Scientist: The target is an RNA-binding protein from Thermoprotei: MCESKAILIKNNTEETLLNDVILLEKEGPKYVLYNIEGKKLVLSEEYTLVKIDFLKHTIFFAGHVK
The starting antibody Fv, numbered sequentially along each chain, is: VH: EVQLLESGGGLVQPGGSLRLSCAASGFTSSLIRMSWVRQAPGKGLELVSDIQSKVAGYATYYSDSVKDRFTISRDDSKNTLYLQMNSLRAEDTAVYYCTVDDPNTPEYWGQGTLVTVSS VL: DIQLTQSPSSLSASVGDRVTITCRASQSLKKGFINLLHWYQQKPGKAPKLLIYRASTLQSGVPSRFSGSGSGTDFTLTISSLQPEDFATYYCQHSLGDSFTFGGGTKVEIK

A model of the two together, with the target as the first chain:
Amino acid sequence: MCESKAILIKNNTEETLLNDVILLEKEGPKYVLYNIEGKKLVLSEEYTLVKIDFLKHTIFFAGHVK
Amino acid sequence: EVQLLESGGGLVQPGGSLRLSCAASGFTSSLIRMSWVRQAPGKGLELVSDIQSKVAGYATYYSDSVKDRFTISRDDSKNTLYLQMNSLRAEDTAVYYCTVDDPNTPEYWGQGTLVTVSS
Amino acid sequence: DIQLTQSPSSLSASVGDRVTITCRASQSLKKGFINLLHWYQQKPGKAPKLLIYRASTLQSGVPSRFSGSGSGTDFTLTISSLQPEDFATYYCQHSLGDSFTFGGGTKVEIK
């Protein structure tokens, strides 16, 4: 199964949020990520999903936008 | 290589206050969730409180047994977790462990600090 | 809140025995195809140590005599051949939801 990497885009930089993501859910206004190791990462509601690159297996988020 | 060092435990009378600290070293991730877990003498493990990472908005959790008496906080510039304990009771007597859960590395536990609440 | 019930609360066994400890959750701990149930070992005077995560995956460095099984609400920790160093208390813990909780623990004593 293809695991994905979750990335936070900041201006001109990218920060890895979670490796080997197997599940992305939305619980109310918040995105929740789970990886193959069973780790859970909750993103506060300021973070939005901006792109999924299926070829690179990458999920991109951005922080609060004014 | 990650190390957690708790401090601030000791003997205190009922109704008193203590502040626990947990200095974390050996990691640089700002994605960590930090927790206080306690264990009363001869008893099991109990989550006391935790505080989420910056990306999770620093959301906090308190067990019902400590709600409104304990306050969790963290200072990411110092990689330090705190637990302010007010209105202490005999049932708060326990070893208090600091834990760190980084989504991309194994979890870590400190060695614990003893808090004794007695007259 | 999700409650975890471990049984038995304590047991005594001989070296070489097969030991089975159970953990039952008040609601399913399954998220997708992973079970967010973990097993810890705690020896006297020490902090807890992760043995098994995601119900059945051994943590690095954990002897193969330890195994975990189960899904959803019912989980089992098995020690296939008990060794003297396995004297400890074992806890299950879930990580589903906004917080985590521990089971009540199972104390394993070597006869």
């Amino acid at each position: 199964m293809c695991e994905s990497k979750a990335i936070l885009i900041k201006n001109n930089t990218e920060e890895t949020l979670l490796n080997d993501v197997i599940l992305l859910e939305k619980e109310g206004p918040k995105y929740v990520l789970y990886n193959i190791e069973g780790k859970k990462l909750v993103l506060s509601e300021e973070y939005t999903l901006v792109k999924i690159d299926f070829l690179k297996h990458t999920i991109f988020f951005a922080g609060h936008v004014k | 290589e990650v190390q957690l060092l708790e401090s601030g435990g000791g003997l205190v009378q009922p109704g008193g206050s203590l502040r626990l600290s947990c200095a974390a070293s050996g990691f640089t991730s700002s994605l960590i969730r930090m927790s206080w877990v306690r264990q009363a003498p001869g008893k099991g493990l109990e989550l006391v409180s935790d505080i989420q990472s910056k990306v999770a908005g620093y959301a906090t959790y308190y067990s019902d047994s400590v709600k409104d008496r304990f306050t969790i906080s963290r200072d990411d510039s110092k990689n330090t977790l705190y637990l302010q304990m007010n209105s202490l009771r005999a049932e708060d007597t326990a070893v208090y462990y600091c834990t760190v859960d980084d989504p991309n590395t194994p979890e870590y536990w400190g060695q614990g600090t003893l808090v004794t609440v007695s007259s | 809140d999700i409650q975890l019930t471990q049984s038995p609360s304590s047991l005594s066994a001989s070296v070489g025995d097969r030991v089975t400890i159970t953990c039952r959750a008040s609601q399913s701990l399954k998220k997708g195809f992973i079970n967010l149930l973990h097993w810890y070992q705690q020896k006297p005077g020490k902090a807890p140590k992760l043995l098994i995560y995601r119900a059945s995956t051994l943590q690095s460095g954990v002897p193969s005599r330890f195994s975990g099984s189960g899904s959803g609400t019912d989980f089992t920790l098995t020690i296939s051949s008990l060794q003297p160093e396995d004297f400890a208390t074992y806890y299950c813990q879930h990580s589903l939801g906004d917080s985590f909780t521990f089971g009540g623990g199972t104390k394993v004593e070597i006869k």

Colleague: All structures and changes in binding here are computed, not measured.

Scientist: What does HC Q52D do?

Colleague: It is predicted to bind better and becomes the incumbent. In CDR-H2, Gln52 has no lasting target contact, while the shorter, acidic Asp only grazes target Val42. That hardly explains the gain.

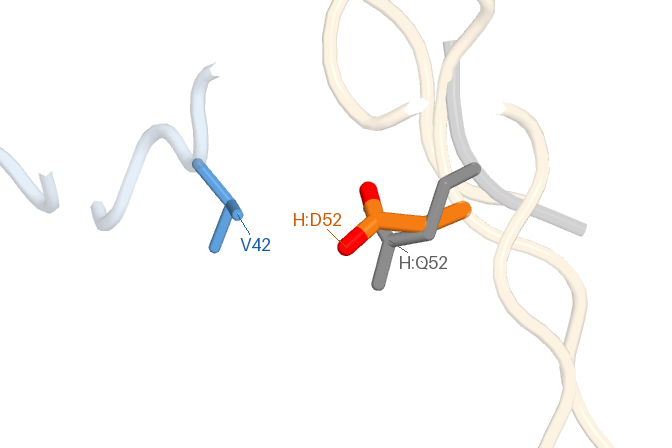
HC Q52D beside target Val42, with the old side chain gray, the new one orange and target residues blue. Here and below, any dashes link polar atoms that lie close in one sampled model; the text counts only contacts that most of the models share.

Scientist: And HC D52V+A56G on top of that?

Colleague: Predicted binding is worse, so Asp52 and Ala56 stay. HC Val52 loses touch with the target, and Gly56, lacking the methyl that rests against target Val42, merely brushes Val42 and Ser44. Either loss could matter, despite a new hydrogen bond from HC Ser30 to target Glu15.

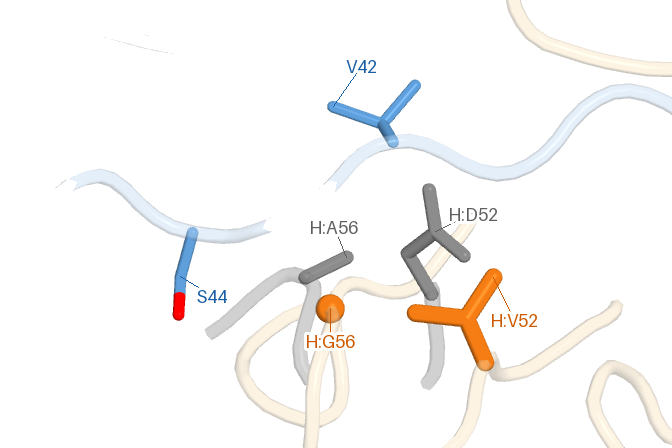
HC D52V+A56G with target Val42 and Ser44.

Scientist: What about HC E107T, in CDR-H3?

Colleague: The prediction is about level, and the incumbent stands. Glu and Thr both just skim target Lys39, so the acid seems to contribute little.

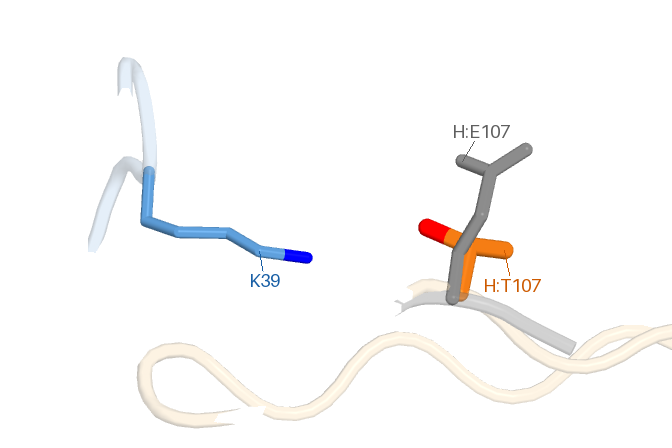
HC E107T near target Lys39.

Scientist: How does HC T105S fare?

Colleague: This mutant is predicted to bind better and takes over. Both residues hydrogen-bond to target Lys39 through their backbone, so the contacts don't show why dropping a methyl helps.

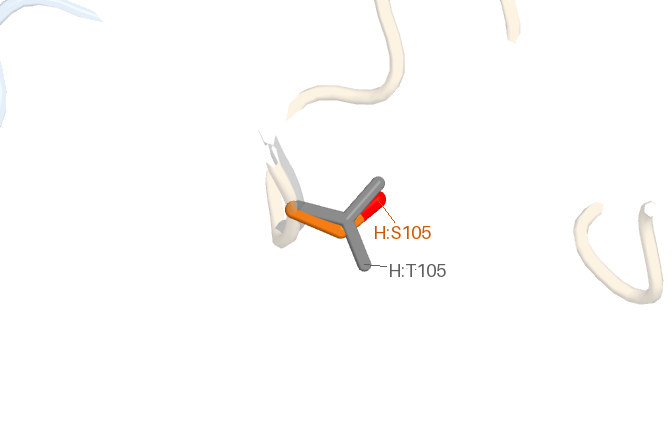
HC T105S, with no target residue close enough to draw.

Scientist: Suppose we add HC E107I and LC I34L.

Colleague: Binding is predicted to be better, and both are carried forward. HC Ile107 still only grazes target Lys39, and LC Leu34, in CDR-L1, lies against target Ile22 as its isomer does. Elsewhere, LC Asp98 gains a salt bridge to target Lys40. That may help, but neither change can take the credit alone.

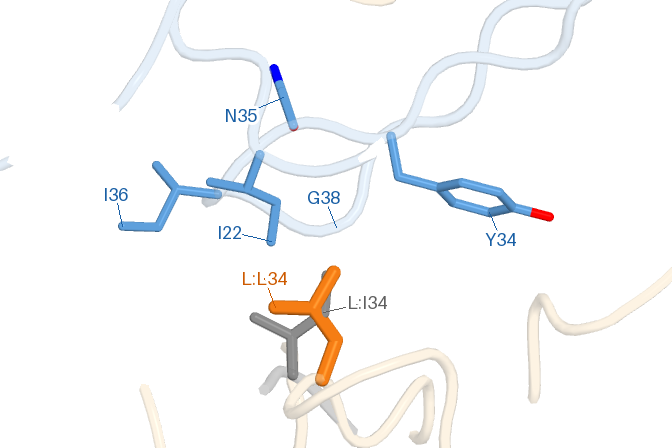
LC I34L with target Ile22, Tyr34 and Ile36.

Scientist: What happens with HC L31V+A56I?

Colleague: It is predicted to bind far worse and is dropped. The mutant has no reliable modelled position on the target, so its contacts are unknown. In the incumbent, HC Leu31 nestles against target Leu17 and Leu41, and HC Ala56 against target Val42. Perhaps Val is too short, or Ile too bulky.

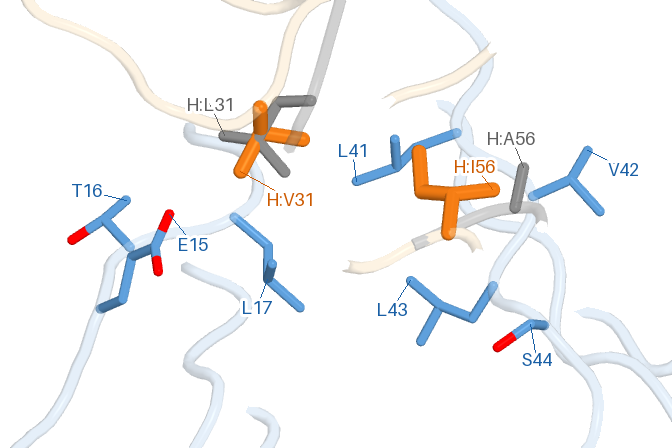
HC L31V+A56I with target Leu17, Leu41 and Val42.

Scientist: And HC S105R with LC F33Y?

Colleague: Predicted binding hardly moves, so neither is kept. HC Arg105 retains the backbone hydrogen bond to target Lys39, which needs no particular side chain. LC Tyr33 sits against target Ile22 just as Phe does.

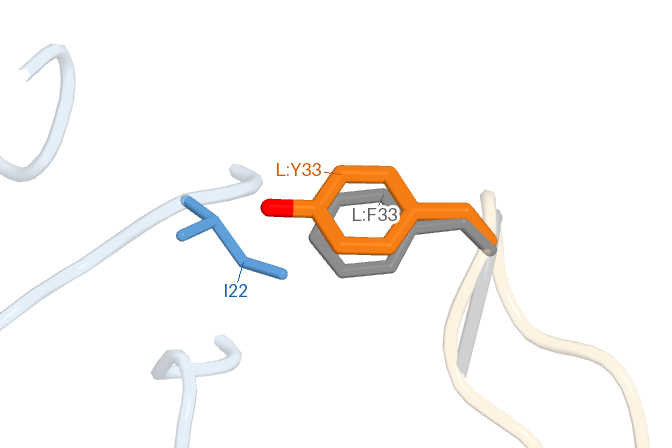
LC F33Y beside target Ile22.

Scientist: What if LC F33Y comes with HC I107V instead?

Colleague: The prediction is about even, leaving the incumbent in place. HC Val107 skims target Lys39 like Ile. Here LC Tyr33 loses steady contact with target Ile22, which suggests that this ring contact is dispensable.

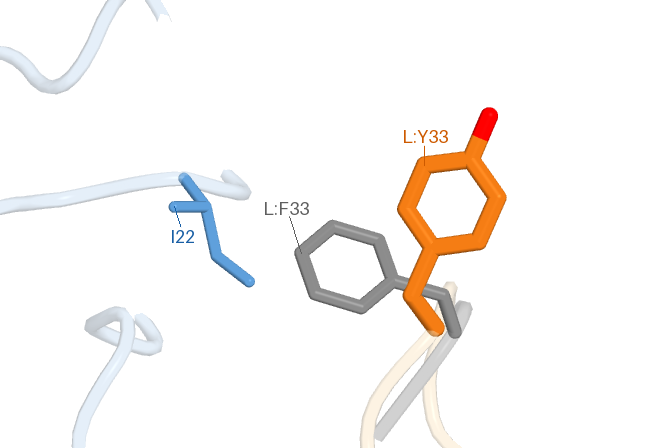
LC F33Y and target Ile22 in the mutant that also carries HC I107V.

Scientist: How about HC P103R and LC L34Y?

Colleague: That pair is predicted to bind worse and is discarded. HC Pro103 touches target Leu18; Arg keeps that, reaches Lys39 and Leu41, and hydrogen-bonds with Asn35 and the Lys40 backbone. LC Tyr34 still meets target Ile22. However, HC Leu31 loses target Leu41, HC Ala56 loses target Val42, and HC Asn104 loses its bond to the target Leu17 backbone. The new contacts may not repay those displaced.

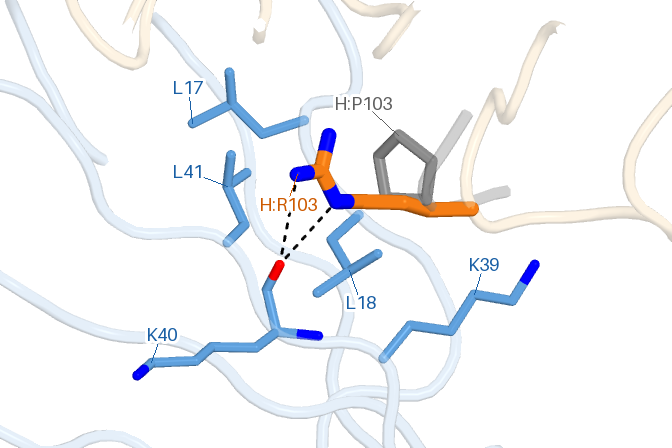
HC P103R with target Leu18, Lys39, Lys40 and Leu41.

Scientist: What comes of HC N104T with LC L34R?

Colleague: Far worse binding is predicted, and the incumbent stays. HC Asn104 hydrogen-bonds to the backbone of target Leu17 and Asn19, also bonds with Asn19 itself, and leans on Leu18. Thr, without the amide, holds none of this. LC Arg34 keeps target Ile22 and adds a bond to the Asn35 backbone, but the salt bridge from LC Asp98 to target Lys40 goes. Losing the amide is the likeliest cause, though it isn't isolated.

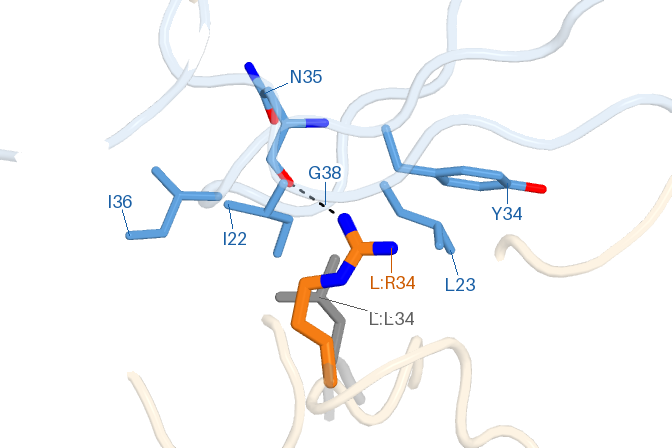
LC L34R with target Ile22 and Asn35.

Scientist: And HC P106D with LC S99P?

Colleague: This mutant is predicted to bind better and becomes the incumbent. HC Asp106, like Pro, only brushes target Lys39, and LC position 99, in CDR-L3, has no lasting contact either way. HC Pro103 gains a backbone hydrogen bond to target Asn35, while HC Ser105 and LC Gly97 lose theirs to target Lys39 and Lys40. Moving prolines may reshape the loops, but the contacts don't settle it.

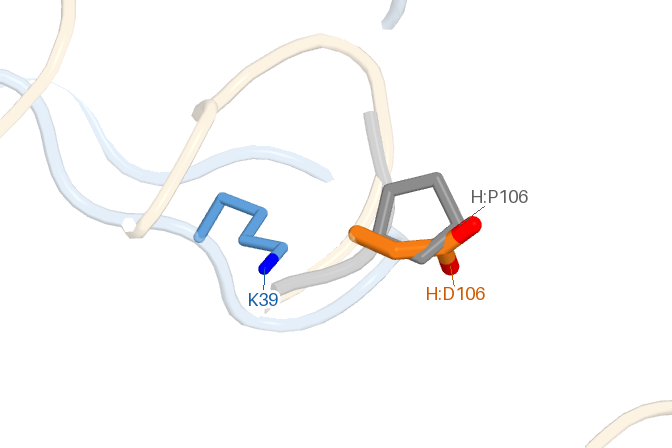
HC P106D near target Lys39.

Scientist: What does HC A56F do alongside LC R54K?

Colleague: The predicted binding is far worse, so both are rejected. HC Phe56 leaves target Val42 for Leu41, Leu43 and Tyr47, while HC Leu31 and Val55 lose target Leu41. The large ring may crowd out its neighbors. In CDR-L2, LC Lys54 keeps Arg's hydrogen bond to the target Ile36 backbone but no longer packs against that residue, which could also cost something.

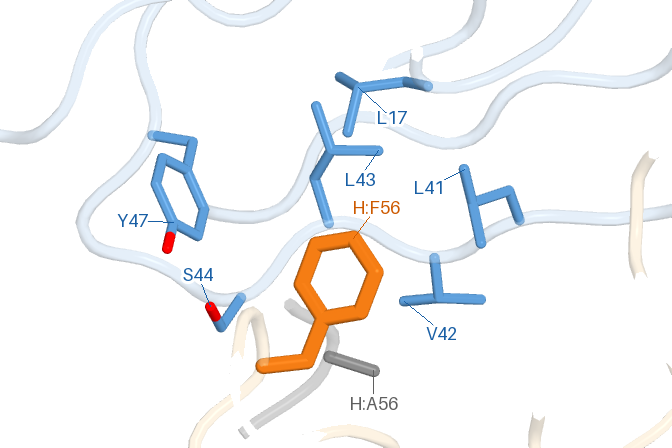
HC A56F with target Leu41, Val42, Leu43 and Tyr47.

Scientist: How do HC S30R+V55N compare?

Colleague: They are predicted to bind worse and aren't kept. HC position 30 has no steady contact as Ser or Arg. HC Val55 fits against target Leu41, Leu43 and Tyr47, with backbone bonding to Ser44. Asn adds a bond to the target Val42 backbone but gives up Leu41 and part of the Ser44 bonding. A polar amide probably suits this greasy patch less well.

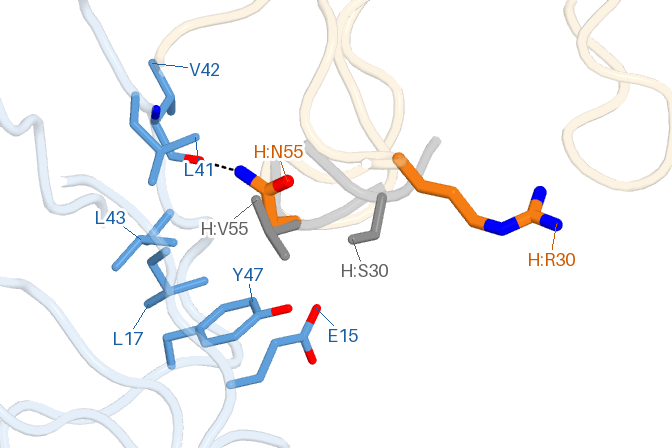
HC S30R+V55N with target Leu41, Val42, Leu43 and Tyr47.

Scientist: What about HC R33K with LC D98E?

Colleague: No real shift is predicted, so the incumbent holds. HC Arg33 puts a positive charge near target Lys40, and LC Asp98 forms a salt bridge with that lysine. Neither replacement stays in contact, so lost repulsion may offset lost attraction.

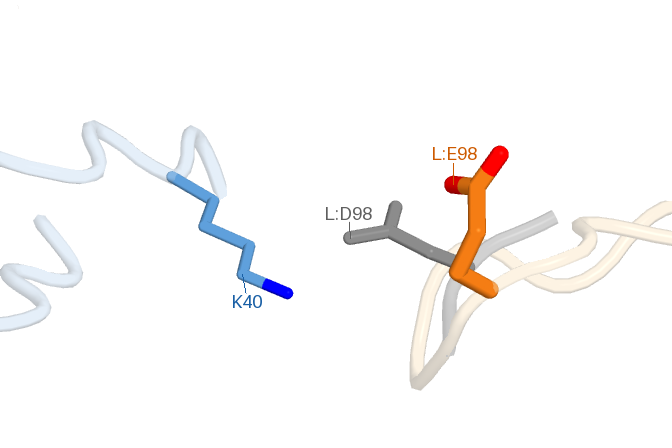
LC D98E near target Lys40.

Scientist: And HC D101S with LC Y53W?

Colleague: Worse binding is predicted, and the pair is set aside. Neutral HC Ser101 loses Asp's salt bridge to target Lys39. In the LC framework, Trp53 trades Tyr's hydrogen bond to target Glu37 for one to its backbone, and touches Lys39. LC Arg54 gains a salt bridge to target Glu37 but loses packing with Ile36. Leaving target Lys39 without its acid is a plausible cause.

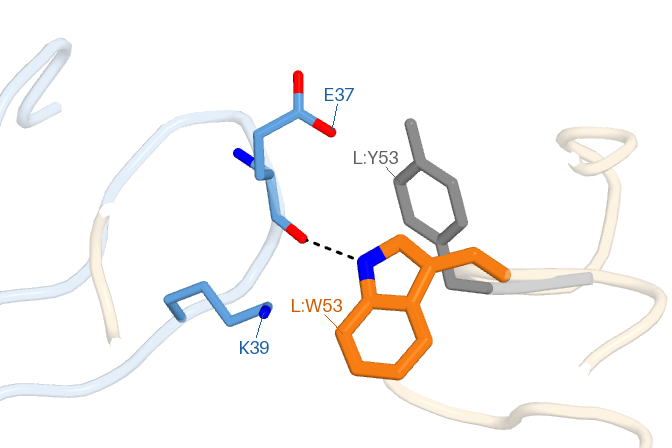
LC Y53W with target Glu37 and Lys39.

Scientist: Does HC D106E matter?

Colleague: Predicted binding is essentially unchanged, and Asp remains. Both acids only graze target Lys39, so the extra length seems to buy nothing.

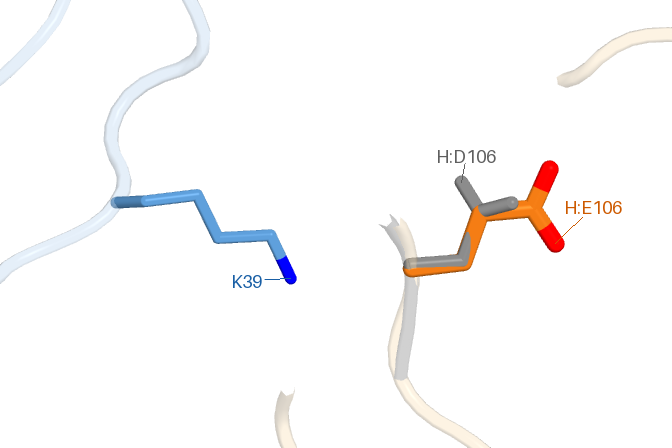
HC D106E near target Lys39.

Scientist: What about LC F33P?

Colleague: It is predicted to bind about as well, and Phe stays. Phe contacts target Ile22 and Ile36, whereas Pro keeps only Ile22. Evidently an aromatic ring isn't required here.

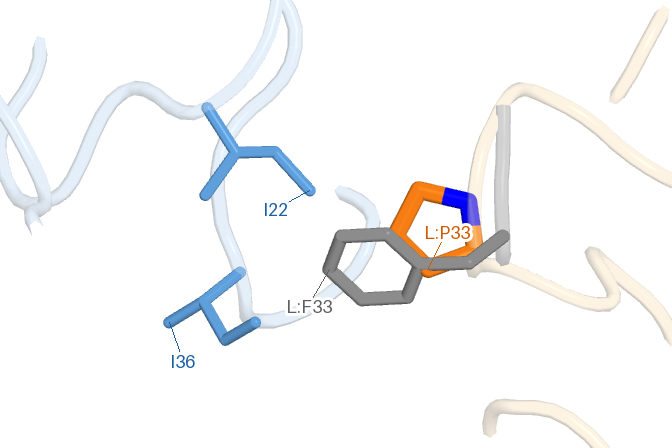
LC F33P with target Ile22 and Ile36.

Scientist: And HC D52E+S105T?

Colleague: The mutant is predicted to bind worse and is dropped. HC Glu52 and Thr105 just brush target Val42 and Lys39, respectively, as their predecessors do, but HC Pro103 loses its backbone bond to target Asn35. Restoring Thr undoes an earlier gain, though Glu may share the blame.

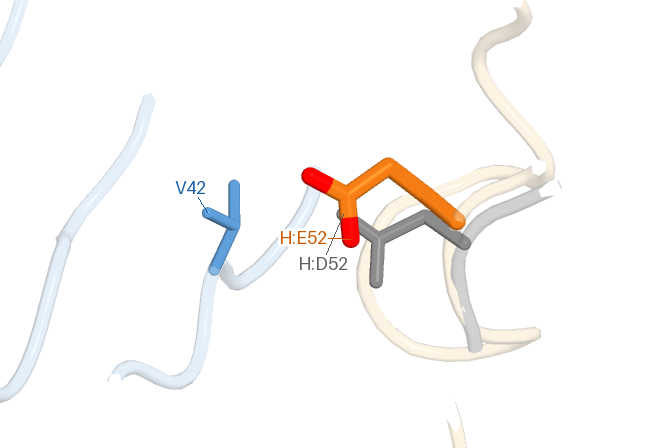
HC D52E beside target Val42.

Scientist: Which design is best overall?

Colleague: The incumbent, carrying HC Q52D+T105S+P106D+E107I and LC I34L+S99P. It is predicted to bind far better than the start, with a confidently modelled interface: VH: EVQLLESGGGLVQPGGSLRLSCAASGFTSSLIRMSWVRQAPGKGLELVSDIDSKVAGYATYYSDSVKDRFTISRDDSKNTLYLQMNSLRAEDTAVYYCTVDDPNSDIYWGQGTLVTVSS VL: DIQLTQSPSSLSASVGDRVTITCRASQSLKKGFLNLLHWYQQKPGKAPKLLIYRASTLQSGVPSRFSGSGSGTDFTLTISSLQPEDFATYYCQHSLGDPFTFGGGTKVEIK

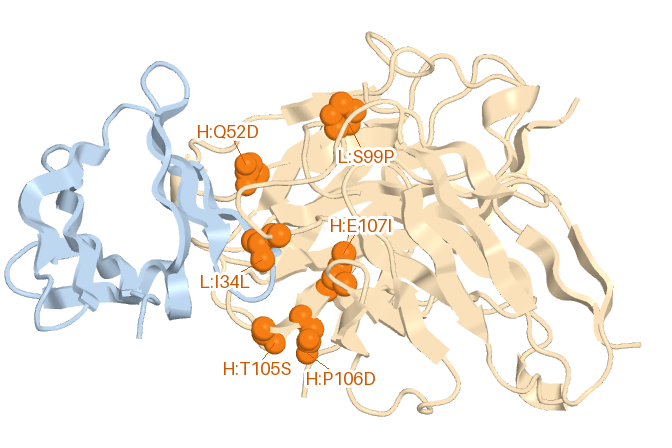
The final complex, with the target pale blue, the binder pale orange and side chains that differ from the start as orange spheres.

Scientist: So what does this target want from a binder?

Colleague: The predictions favor hydrophobic HC Leu31 and Val55, with small HC Ala56, against the target strands bearing Leu17, Leu41, Val42 and Leu43. They favor an amide at HC 104 for the target backbone at Leu17 and Asn19, and an acid at HC 101 for target Lys39. LC Leu34 covers target Ile22, while LC Tyr53 and Arg54 engage the target's Ile36 and Glu37 loop. LC Lys31 pairs with target Glu25 and LC Leu36 meets target Tyr34, though neither is varied.

The predicted gains come mostly at the margins, including Asp at HC 52 and Ser at HC 105, while LC 33 and HC 107 tolerate variety. The predictions argue against bulk at HC 56, Asn at HC 55, Arg at HC 103, and removing the HC 104 amide or HC 101 acid. Those warnings all come from paired changes, so each remains an inference.